# Nanobody substitutions against a Pseudomonas mannose-6-phosphate isomerase

A lone tryptophan stands out among the strands and loops of this site on mannose-6-phosphate isomerase, a cupin-superfamily protein from Pseudomonas. All structures and binding effects described here come from computation, and none is measured.

Target sequence, possibly a single domain: MPGRVHTHDKHVDSRILLGTLTNLQYAVSEVETGAWPLYEAHYHGDRYLKQTTNLLRKTSTRVDLSAGEPARMLAGDSYRIERHTFHEAVPLPGLTTCTLVCMHSPAPGSIKVVGVDGYPDVLSFERSEHPGHLFLRHI

Starting nanobody (VHH): QVQLQESGGGLVQPGGSLRLSCAASGSIFINAIRGWYRQAPGKQREPVAISFSARSTYYAEPVKGRFTISRDNAQNKVYLQMNSLKPEDTAVYYCWLHPIFLGDDSWGQGTQVTVSS

Computed backbone of the complex, before any changes:
Amino acid sequence: MPGRVHTHDKHVDSRILLGTLTNLQYAVSEVETGAWPLYEAHYHGDRYLKQTTNLLRKTSTRVDLSAGEPARMLAGDSYRIERHTFHEAVPLPGLTTCTLVCMHSPAPGSIKVVGVDGYPDVLSFERSEHPGHLFLRHI
Amino acid sequence: QVQLQESGGGLVQPGGSLRLSCAASGSIFINAIRGWYRQAPGKQREPVAISFSARSTYYAEPVKGRFTISRDNAQNKVYLQMNSLKPEDTAVYYCWLHPIFLGDDSWGQGTQVTVSS
């Protein structure tokens, strides 16, 4: 269960190079009776290094979500996700989408992930990377 | 969990029209992304028409100007009006729904559209 709805501790500027992407932003309410558990990401060492083990830890906080209007982007479009904003980026199944991402302007606060009941309180994850050159050569 | 059921497929001559319907059971948010995919024999499933919102849509290039997606939020339905049908449109057409936040995408069982003399 890595959840799809999450925040960043930096502003995220993105430009769509190929394909299409829909950004969904969420209003999130922290309420005791909320439908969804909230997890926080904890990074060991430099979070941008390969093979760094990172954790999602379930918090005592529960949330409810309300989705805003979908924002569809095409190749050539750019958009920003403000830091600490809950969002989900949705590509279309069966179409290749490639984006260029710049993350900047960090601020205090954890990276949060909306989870689902029934998963462990602690989940480990690692980042995987693909060379951007391979996508361009296969167009 | 949302369940999807397509109807309206069939056999039609070139130049003809069909209207596909997809009924969704269960709870859907008005902003859930939904639409139609198709799969021709021996080919990969591909998007045909996607409704991102009441005013934002995607059409694959081969169907632009001939197909129209619409939605009926009160009845939890999505439609695909297919006009000026060509043999190349022959495929199984699938209804598809992307739930707003957590959950897997939902797919219908498919409805066959055959365009043949």
């Amino acid at each position: 269960m890595p959840g799809r709805v999450h925040t960043h501790d930096k502003h995220v500027d993105s430009r769509i190079l190929l394909g299409t992407l829909t950004n969904l932003q969420y209003a999130v309410s922290e309420v005791e009776t909320g439908a969804w558990p909230l997890y926080e990401a904890h990074y060991h060492g430099d979070r941008y290094l390969k093979q760094t083990t990172n954790l999602l830890r379930k918090t005592s906080t529960r949330v409810d979500l309300s989705a805003g209007e979908p924002a569809r982007m095409l190749a050539g479009d750019s958009y920003r996700i403000e830091r600490h904003t809950f969002h989900e980026a949705v590509p279309l199944p069966g179409l290749t989408t490639c984006t260029l991402v710049c993350m900047h302007s960090p601020a205090p606060g954890s990276i949060k992930v909306v989870g689902v009941d029934g998963y462990p309180d602690v989940l480990s994850f690692e980042r995987s990377e693909h060379p951007g050159h391979l996508f361009l050569r296969h167009i | 969990q949302v369940q999807l059921q397509e109807s309206g497929g069939g056999l039609v001559q070139p130049g003809g029209s069909l209207r596909l319907s997809c009924a969704a059971s269960g709870s859907i948010f008005i902003n859930a992304i939904r639409g139609w995919y198709r799969q021709a024999p021996g080919k990969q499933r591909e998007p045909v028409a996607i409704s991102f919102s009441a005013r934002s849509t995607y059409y694959a290039e081969p169907v632009k100007g001939r197909f129209t997606i619409s939605r009926d939020n009160a009845q939890n339905k999505v439609y695909l009006q297919m006009n000026s049908l060509k043999p190349e449109d022959t495929a199984v057409y699938y209804c598809w729904l992307h739930p707003i936040f957590l959950g897997d995408d939902s797919w219908g069982q498919g409805t066959q559209v055959t365009v043949s003399s």

Numbering is sequential along each chain rather than by an antibody scheme. The tryptophan is target Trp36. Every substitution is in the binder, and each trial is compared with the working design, the best so far.

## Trial 1

The substitutions are p.Asn31Met in CDR1 and p.Phe52Leu in CDR2. Asn31 touches target Pro70, and Phe52 lies against target Thr22, Arg72 and Leu92. The variant underperforms in silico and is dropped. It has no reliable pose; leucine may cover too little of the ring's footprint, but either change could be responsible.

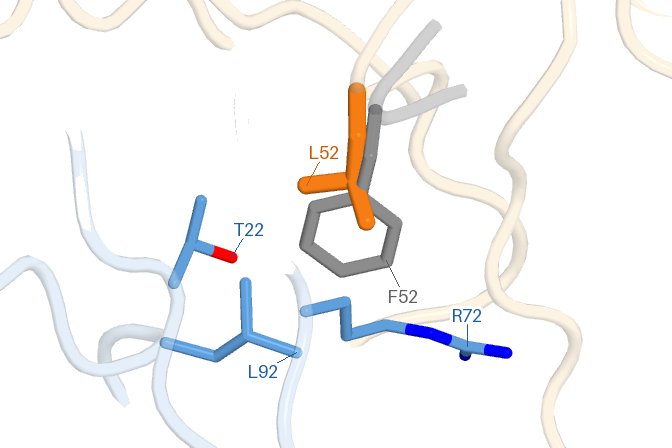
Binder p.Phe52Leu beside target Thr22, Arg72 and Leu92, with the old side chain gray, the new one orange and target residues blue. In every panel, a dashed line is a polar contact in that particular model; the text follows the consensus of the predictions, so the two can differ.

## Trial 2

Here p.Asn31Glu accompanies p.Trp96Tyr in CDR3. Asn31 meets target Pro70, while Trp96 covers target Leu92 and Pro93. The pair is inferior by the score and is discarded. Its placement is uncertain. A smaller ring or a new charge beside proline could each weaken nonpolar packing.

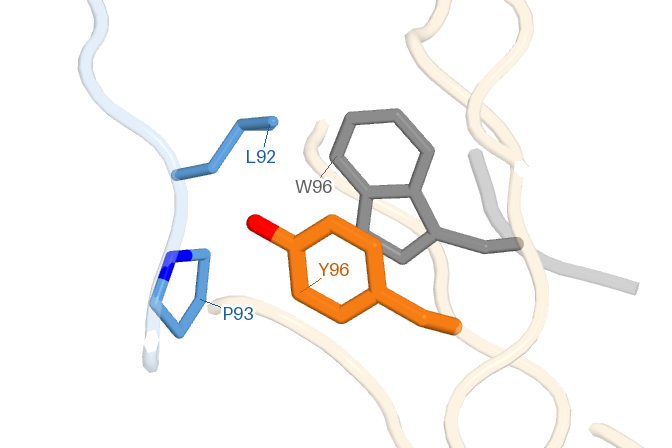
Binder p.Trp96Tyr with target Leu92 and Pro93.

## Trial 3

On its own, p.Ile50Gly removes a CDR2 side chain resting on target Leu92. Predicted affinity is essentially unchanged, and Ile50 stays. Gly50 has no persistent contact, and binder Ile100 leaves target Tyr26. Binder Phe101 gains packing on target Val114 and a backbone hydrogen bond to Glu88, perhaps compensating.

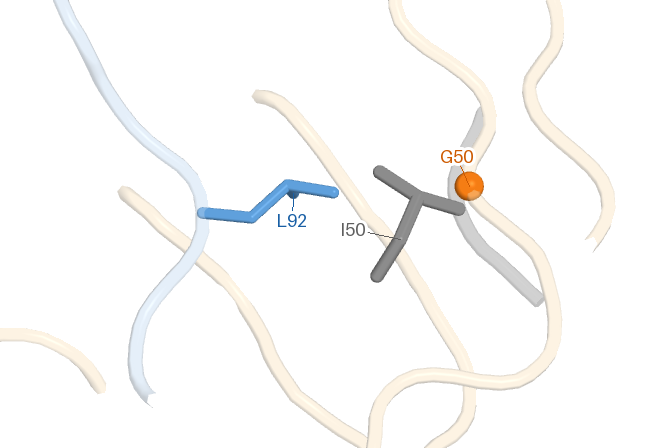
Binder p.Ile50Gly with target Leu92.

## Trial 4

In CDR2, p.Tyr58Met replaces a ring lying against target Arg72 and Leu92. This is expected to enhance affinity, and Met58 enters the working design. Methionine keeps both partners, so the contacts alone do not explain the gain; its flexible chain may fit between them more comfortably.

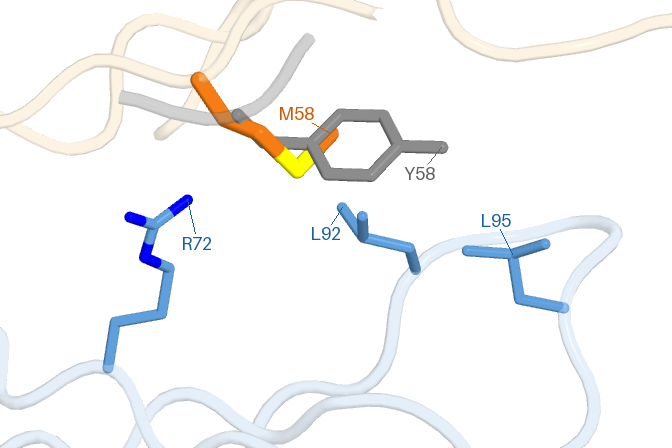
Binder p.Tyr58Met with target Arg72, Leu92 and Leu95.

## Trial 5

CDR3 receives p.His98Asp and p.Phe101Asn. His98 hydrogen-bonds to target Glu88 and touches Val90; Phe101 nestles among target Val5, Trp36, Leu65 and Val114. The variant is far inferior by the score and is dropped. No dependable pose emerges. Asparagine seems poorly suited to that hydrophobic cluster, though the aspartate may also contribute.

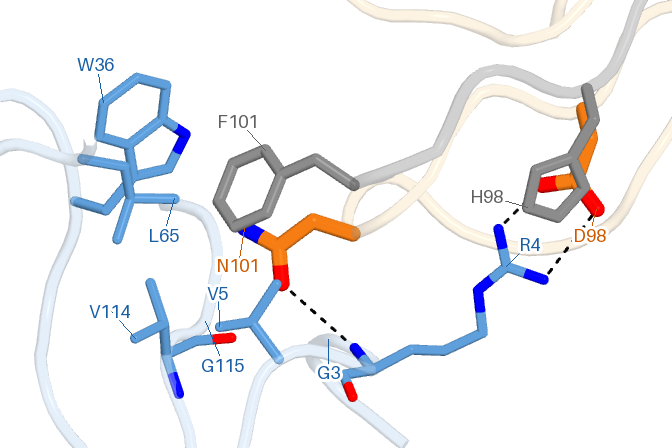
Binder p.Phe101Asn and p.His98Asp near target Arg4, Val5, Trp36, Leu65 and Val114.

## Trial 6

This trial combines p.Ile50Leu with p.Ile100Val in CDR3. The isoleucines contact target Leu92 and Leu24, respectively. The combination is expected to reduce affinity and is set aside. Both replacements keep those partners, but binder Phe52 loses target Leu92, suggesting that even conservative changes can disturb neighboring packing.

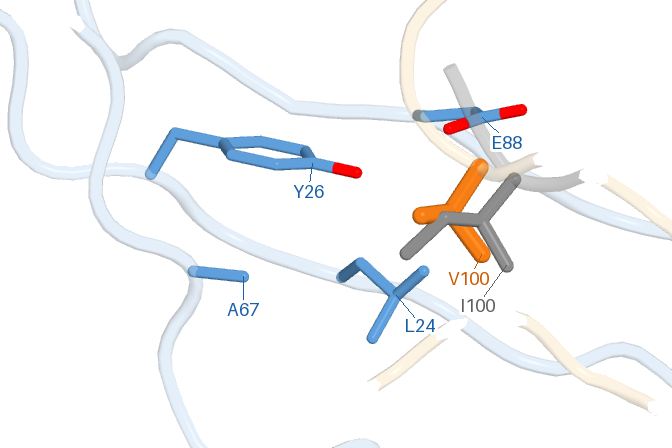
Binder p.Ile100Val with target Leu24, Tyr26, Ala67 and Glu88.

## Trial 7

The substitutions are p.His98Tyr and p.Leu102Tyr, both in CDR3. His98 engages target Glu88 and Val90, and Leu102 touches target Val116. The variant outperforms the working design in silico, and both tyrosines carry forward.

Tyr98 retains histidine's contacts, hydrogen-bonds to target Arg4, and packs against Arg4 and Pro91. Tyr102 keeps target Val116, while binder Phe101 gains a backbone hydrogen bond to target Tyr26. Tyrosine's longer reach at 98 plausibly helps, but neither substitution is isolated.

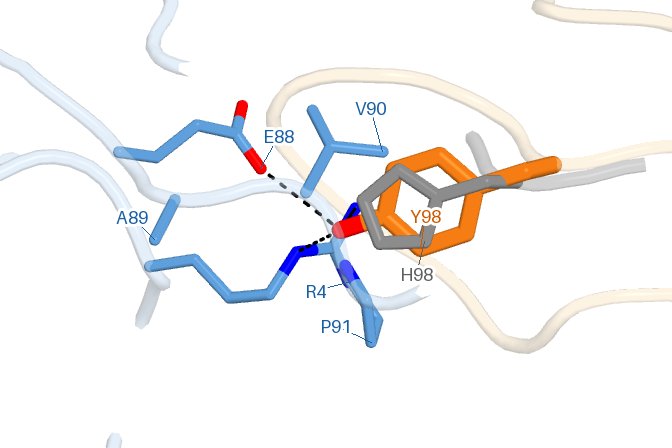
Binder p.His98Tyr with target Arg4, Glu88, Val90 and Pro91.

## Trial 8

In CDR2, p.Ser53Ala joins p.Ser56Met. Ser53 hydrogen-bonds to target Glu69 and touches Pro70; Ser56 only grazes target Arg72. A large reduction in affinity is expected, so both serines stay.

Ala53 has no lasting contact, while Met56 spreads over target Leu24 and Ala67 through Pro70. The binder shifts, and its framework loses target Pro93 and Leu95. The missing hydroxyl, the added bulk or both may displace it.

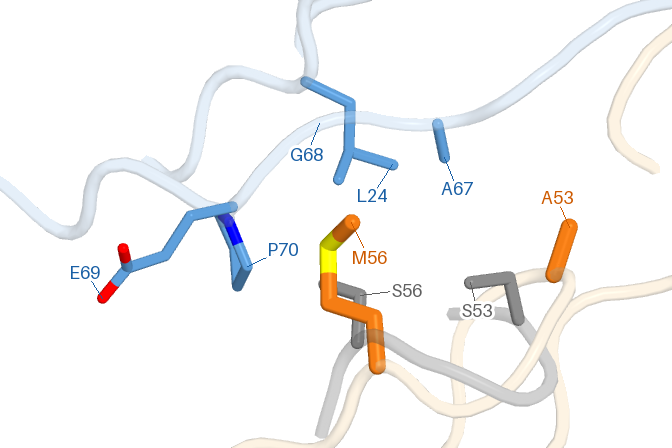
Binder p.Ser56Met and p.Ser53Ala near target Leu24, Glu69 and Pro70, with the old binder overlaid on the new pose.

## Trial 9

Next come p.Ile33Leu in CDR1 and p.Met58Arg. Ile33 now rests on target Val90, and Met58 on target Arg72 and Leu92. The variant underperforms badly in silico and is discarded. Arg58 reaches target Leu74 but sits close to Arg72, a likely source of repulsion. Leu33 scarcely reaches target Val90, and binder Phe52 loses target Leu92.

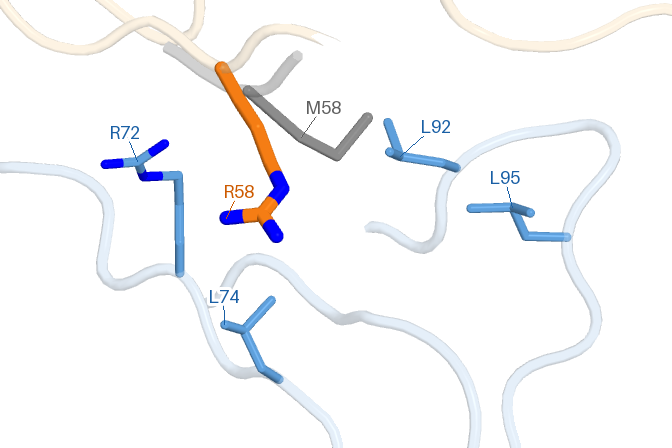
Binder p.Met58Arg with target Arg72, Leu74, Leu92 and Leu95.

## Trial 10

Here p.Ile50Leu is paired with p.Ser56Asn. Ile50 contacts target Leu92, and Ser56 brushes target Arg72. By the score, the pair is greatly inferior and is dropped. Asn56 settles on target Pro70, and Leu50 only skims Leu92. The pose moves, again costing the framework its contacts with target Pro93 and Leu95. Extra bulk at 56 is one possible cause.

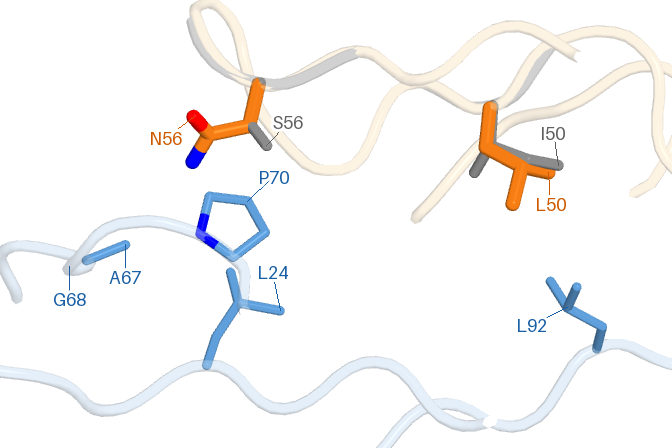
Binder p.Ser56Asn and p.Ile50Leu near target Pro70 and Leu92, with the old binder overlaid on the new pose.

## Trial 11

The substitutions are p.Ile30Arg in CDR1 and p.Tyr98Glu. Ile30 has no stable target contact; Tyr98 hydrogen-bonds to target Arg4 and Glu88 and packs against Arg4, Val90 and Pro91. The variant is superior by the score and becomes the working design.

Glu98 keeps target Val90 and forms a salt bridge with Arg4, which may outweigh the like charge of nearby Glu88. Arg30 makes no lasting contact, though an indirect contribution remains possible. Binder Asn31 gains packing and a hydrogen bond to the backbone at target Ala67, while binder Phe52 loses target Pro70 and binder Pro99 loses its backbone hydrogen bond to target Arg4.

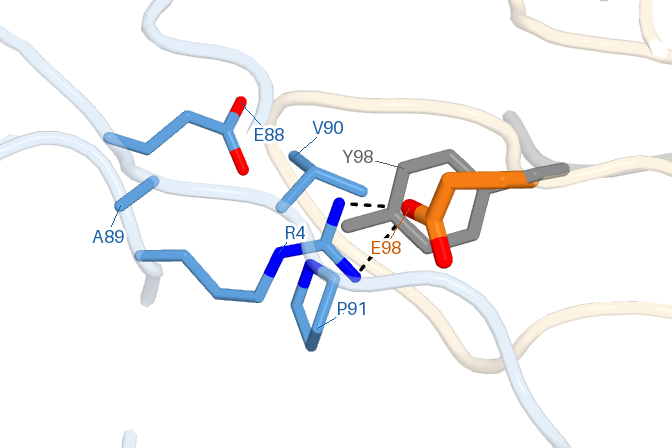
Binder p.Tyr98Glu with target Arg4, Glu88, Val90 and Pro91.

## Trial 12

CDR2 takes p.Ile50Asn and p.Phe52Gln. Both original residues touch target Leu92, and Phe52 also meets target Thr22 and Arg72. The pair is expected to reduce affinity sharply and is not kept. The complex cannot be placed with confidence, perhaps because two amides make poor cover for a leucine.

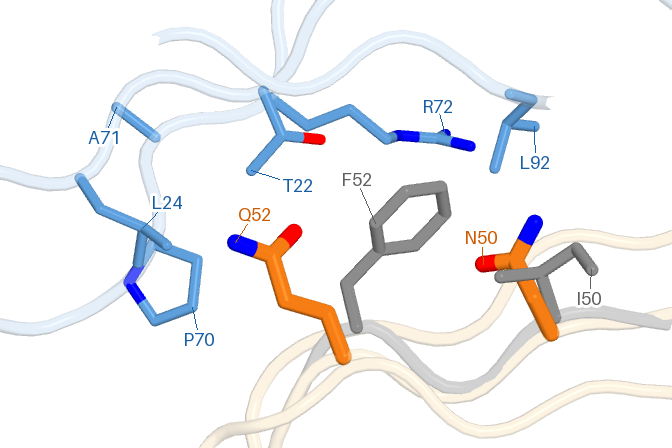
Binder p.Phe52Gln and p.Ile50Asn near target Thr22, Arg72 and Leu92, with the variant overlaid on the earlier pose.

## Trial 13

The single substitution p.Phe101Ala removes a ring surrounded by target Val5, Trp36, Leu65, Val114 and Val116. Phe101's backbone also hydrogen-bonds to target Arg4, Tyr26 and Glu88. The variant is far inferior by the score, and Phe101 stays.

Ala101 touches only target Tyr119. Binder Asn31, Ser53 and Glu98 lose contacts with target Ala67, Glu69 and Arg4, respectively. The ring therefore appears to anchor much of the interface.

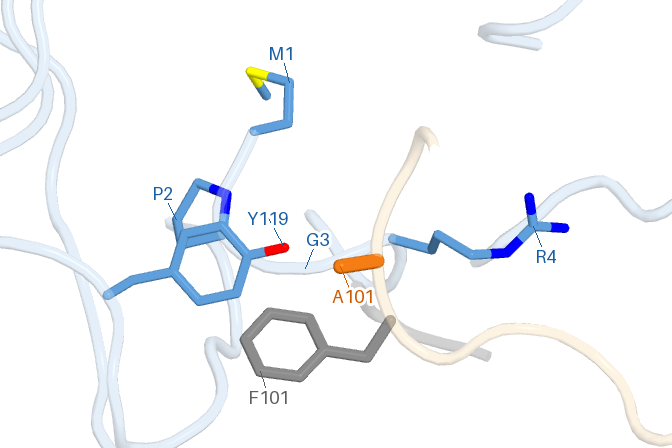
Binder p.Phe101Ala with target Met1 through Arg4 and Tyr119, with the old binder overlaid on the new pose.

## Trial 14

Alone, p.Tyr102Ser replaces a side chain lying on target Trp36 and Val116. It underperforms severely in silico and is discarded. No trustworthy pose results. Since both leucine and tyrosine can pack here, serine probably offers too little nonpolar surface.

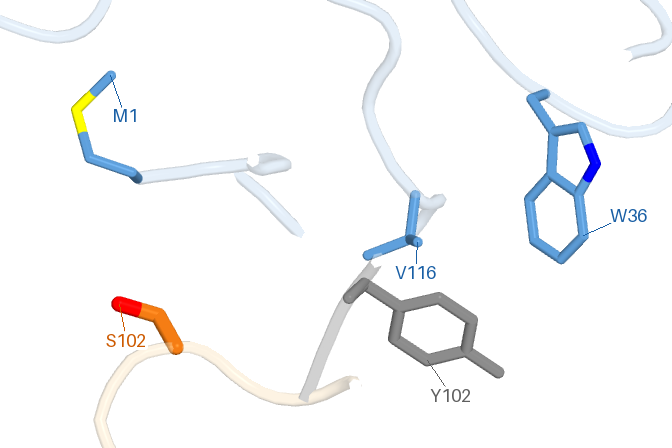
Binder p.Tyr102Ser near target Met1, Trp36 and Val116, with the variant overlaid on the earlier pose.

## Trial 15

This trial combines p.Asn31Leu and p.Ser56Asp. Asn31 packs on target Ala67 and hydrogen-bonds to its backbone; Ser56 lightly touches target Arg72. Affinity is expected to fall, so neither is adopted.

Leu31 meets target Leu65, while Asp56 touches target Pro70 and forms a salt bridge with Arg72. However, the pose shifts, and binder Phe52, Ser53 and Met58 lose contacts with target Leu92, Glu69 and Arg72, respectively. The new ion pair apparently cannot repay those losses.

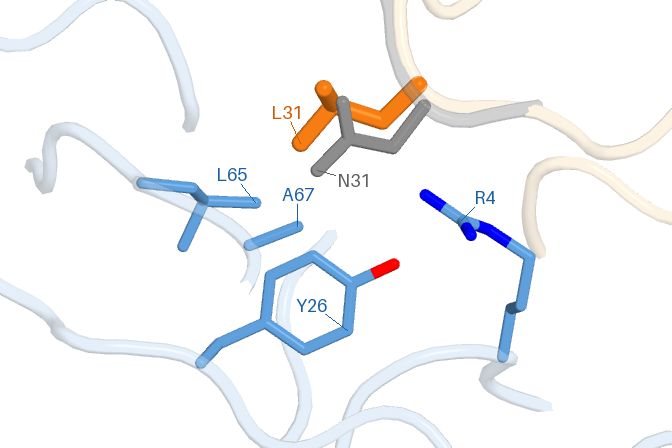
Binder p.Asn31Leu with target Arg4, Tyr26, Leu65 and Ala67, with the old binder overlaid on the new pose.

## The resulting design

The overall best comes from trial 11 and carries p.Ile30Arg, p.Tyr58Met, p.His98Glu and p.Leu102Tyr. It far outperforms the starting design in silico, with a moderately confident predicted interface.

Final sequence: QVQLQESGGGLVQPGGSLRLSCAASGSIFRNAIRGWYRQAPGKQREPVAISFSARSTMYAEPVKGRFTISRDNAQNKVYLQMNSLKPEDTAVYYCWLEPIFYGDDSWGQGTQVTVSS

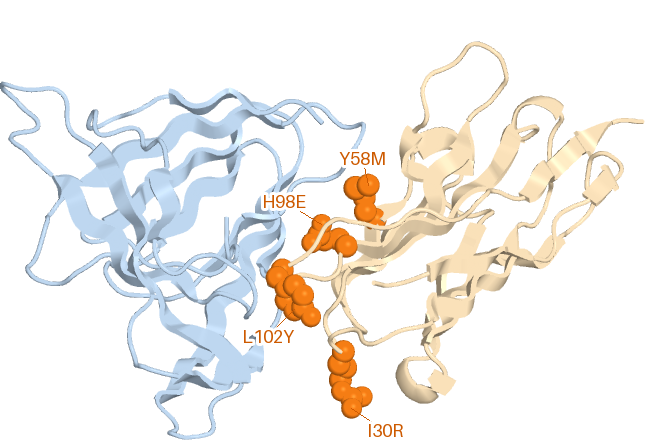
The final complex, with the target pale blue, the binder pale orange and side chains that differ from the start as orange spheres.

## What this target wants

The predictions favor large nonpolar side chains around target Trp36: phenylalanine at binder 101 and tyrosine, or possibly leucine, at 102. Shrinking either alone to alanine or serine, respectively, is very costly.

Around target Leu92, they favor Met58 alongside binder Phe52 and Trp96, although the two rings are only tested in pairs of substitutions. Binder Tyr37 and Trp107 add framework contacts with target Pro93. Position 50 tolerates glycine, but variants containing leucine or asparagine there fare worse.

The favored polar contacts join binder Glu98 to target Arg4, binder Asn31 to the backbone of target Ala67, and binder Ser53 and Arg55 to target Glu69. The predictions argue against a positive charge at binder 58, next to target Arg72, and against enlarging binder Ser56, where every replacement tried, always with a second substitution, accompanies a shifted pose.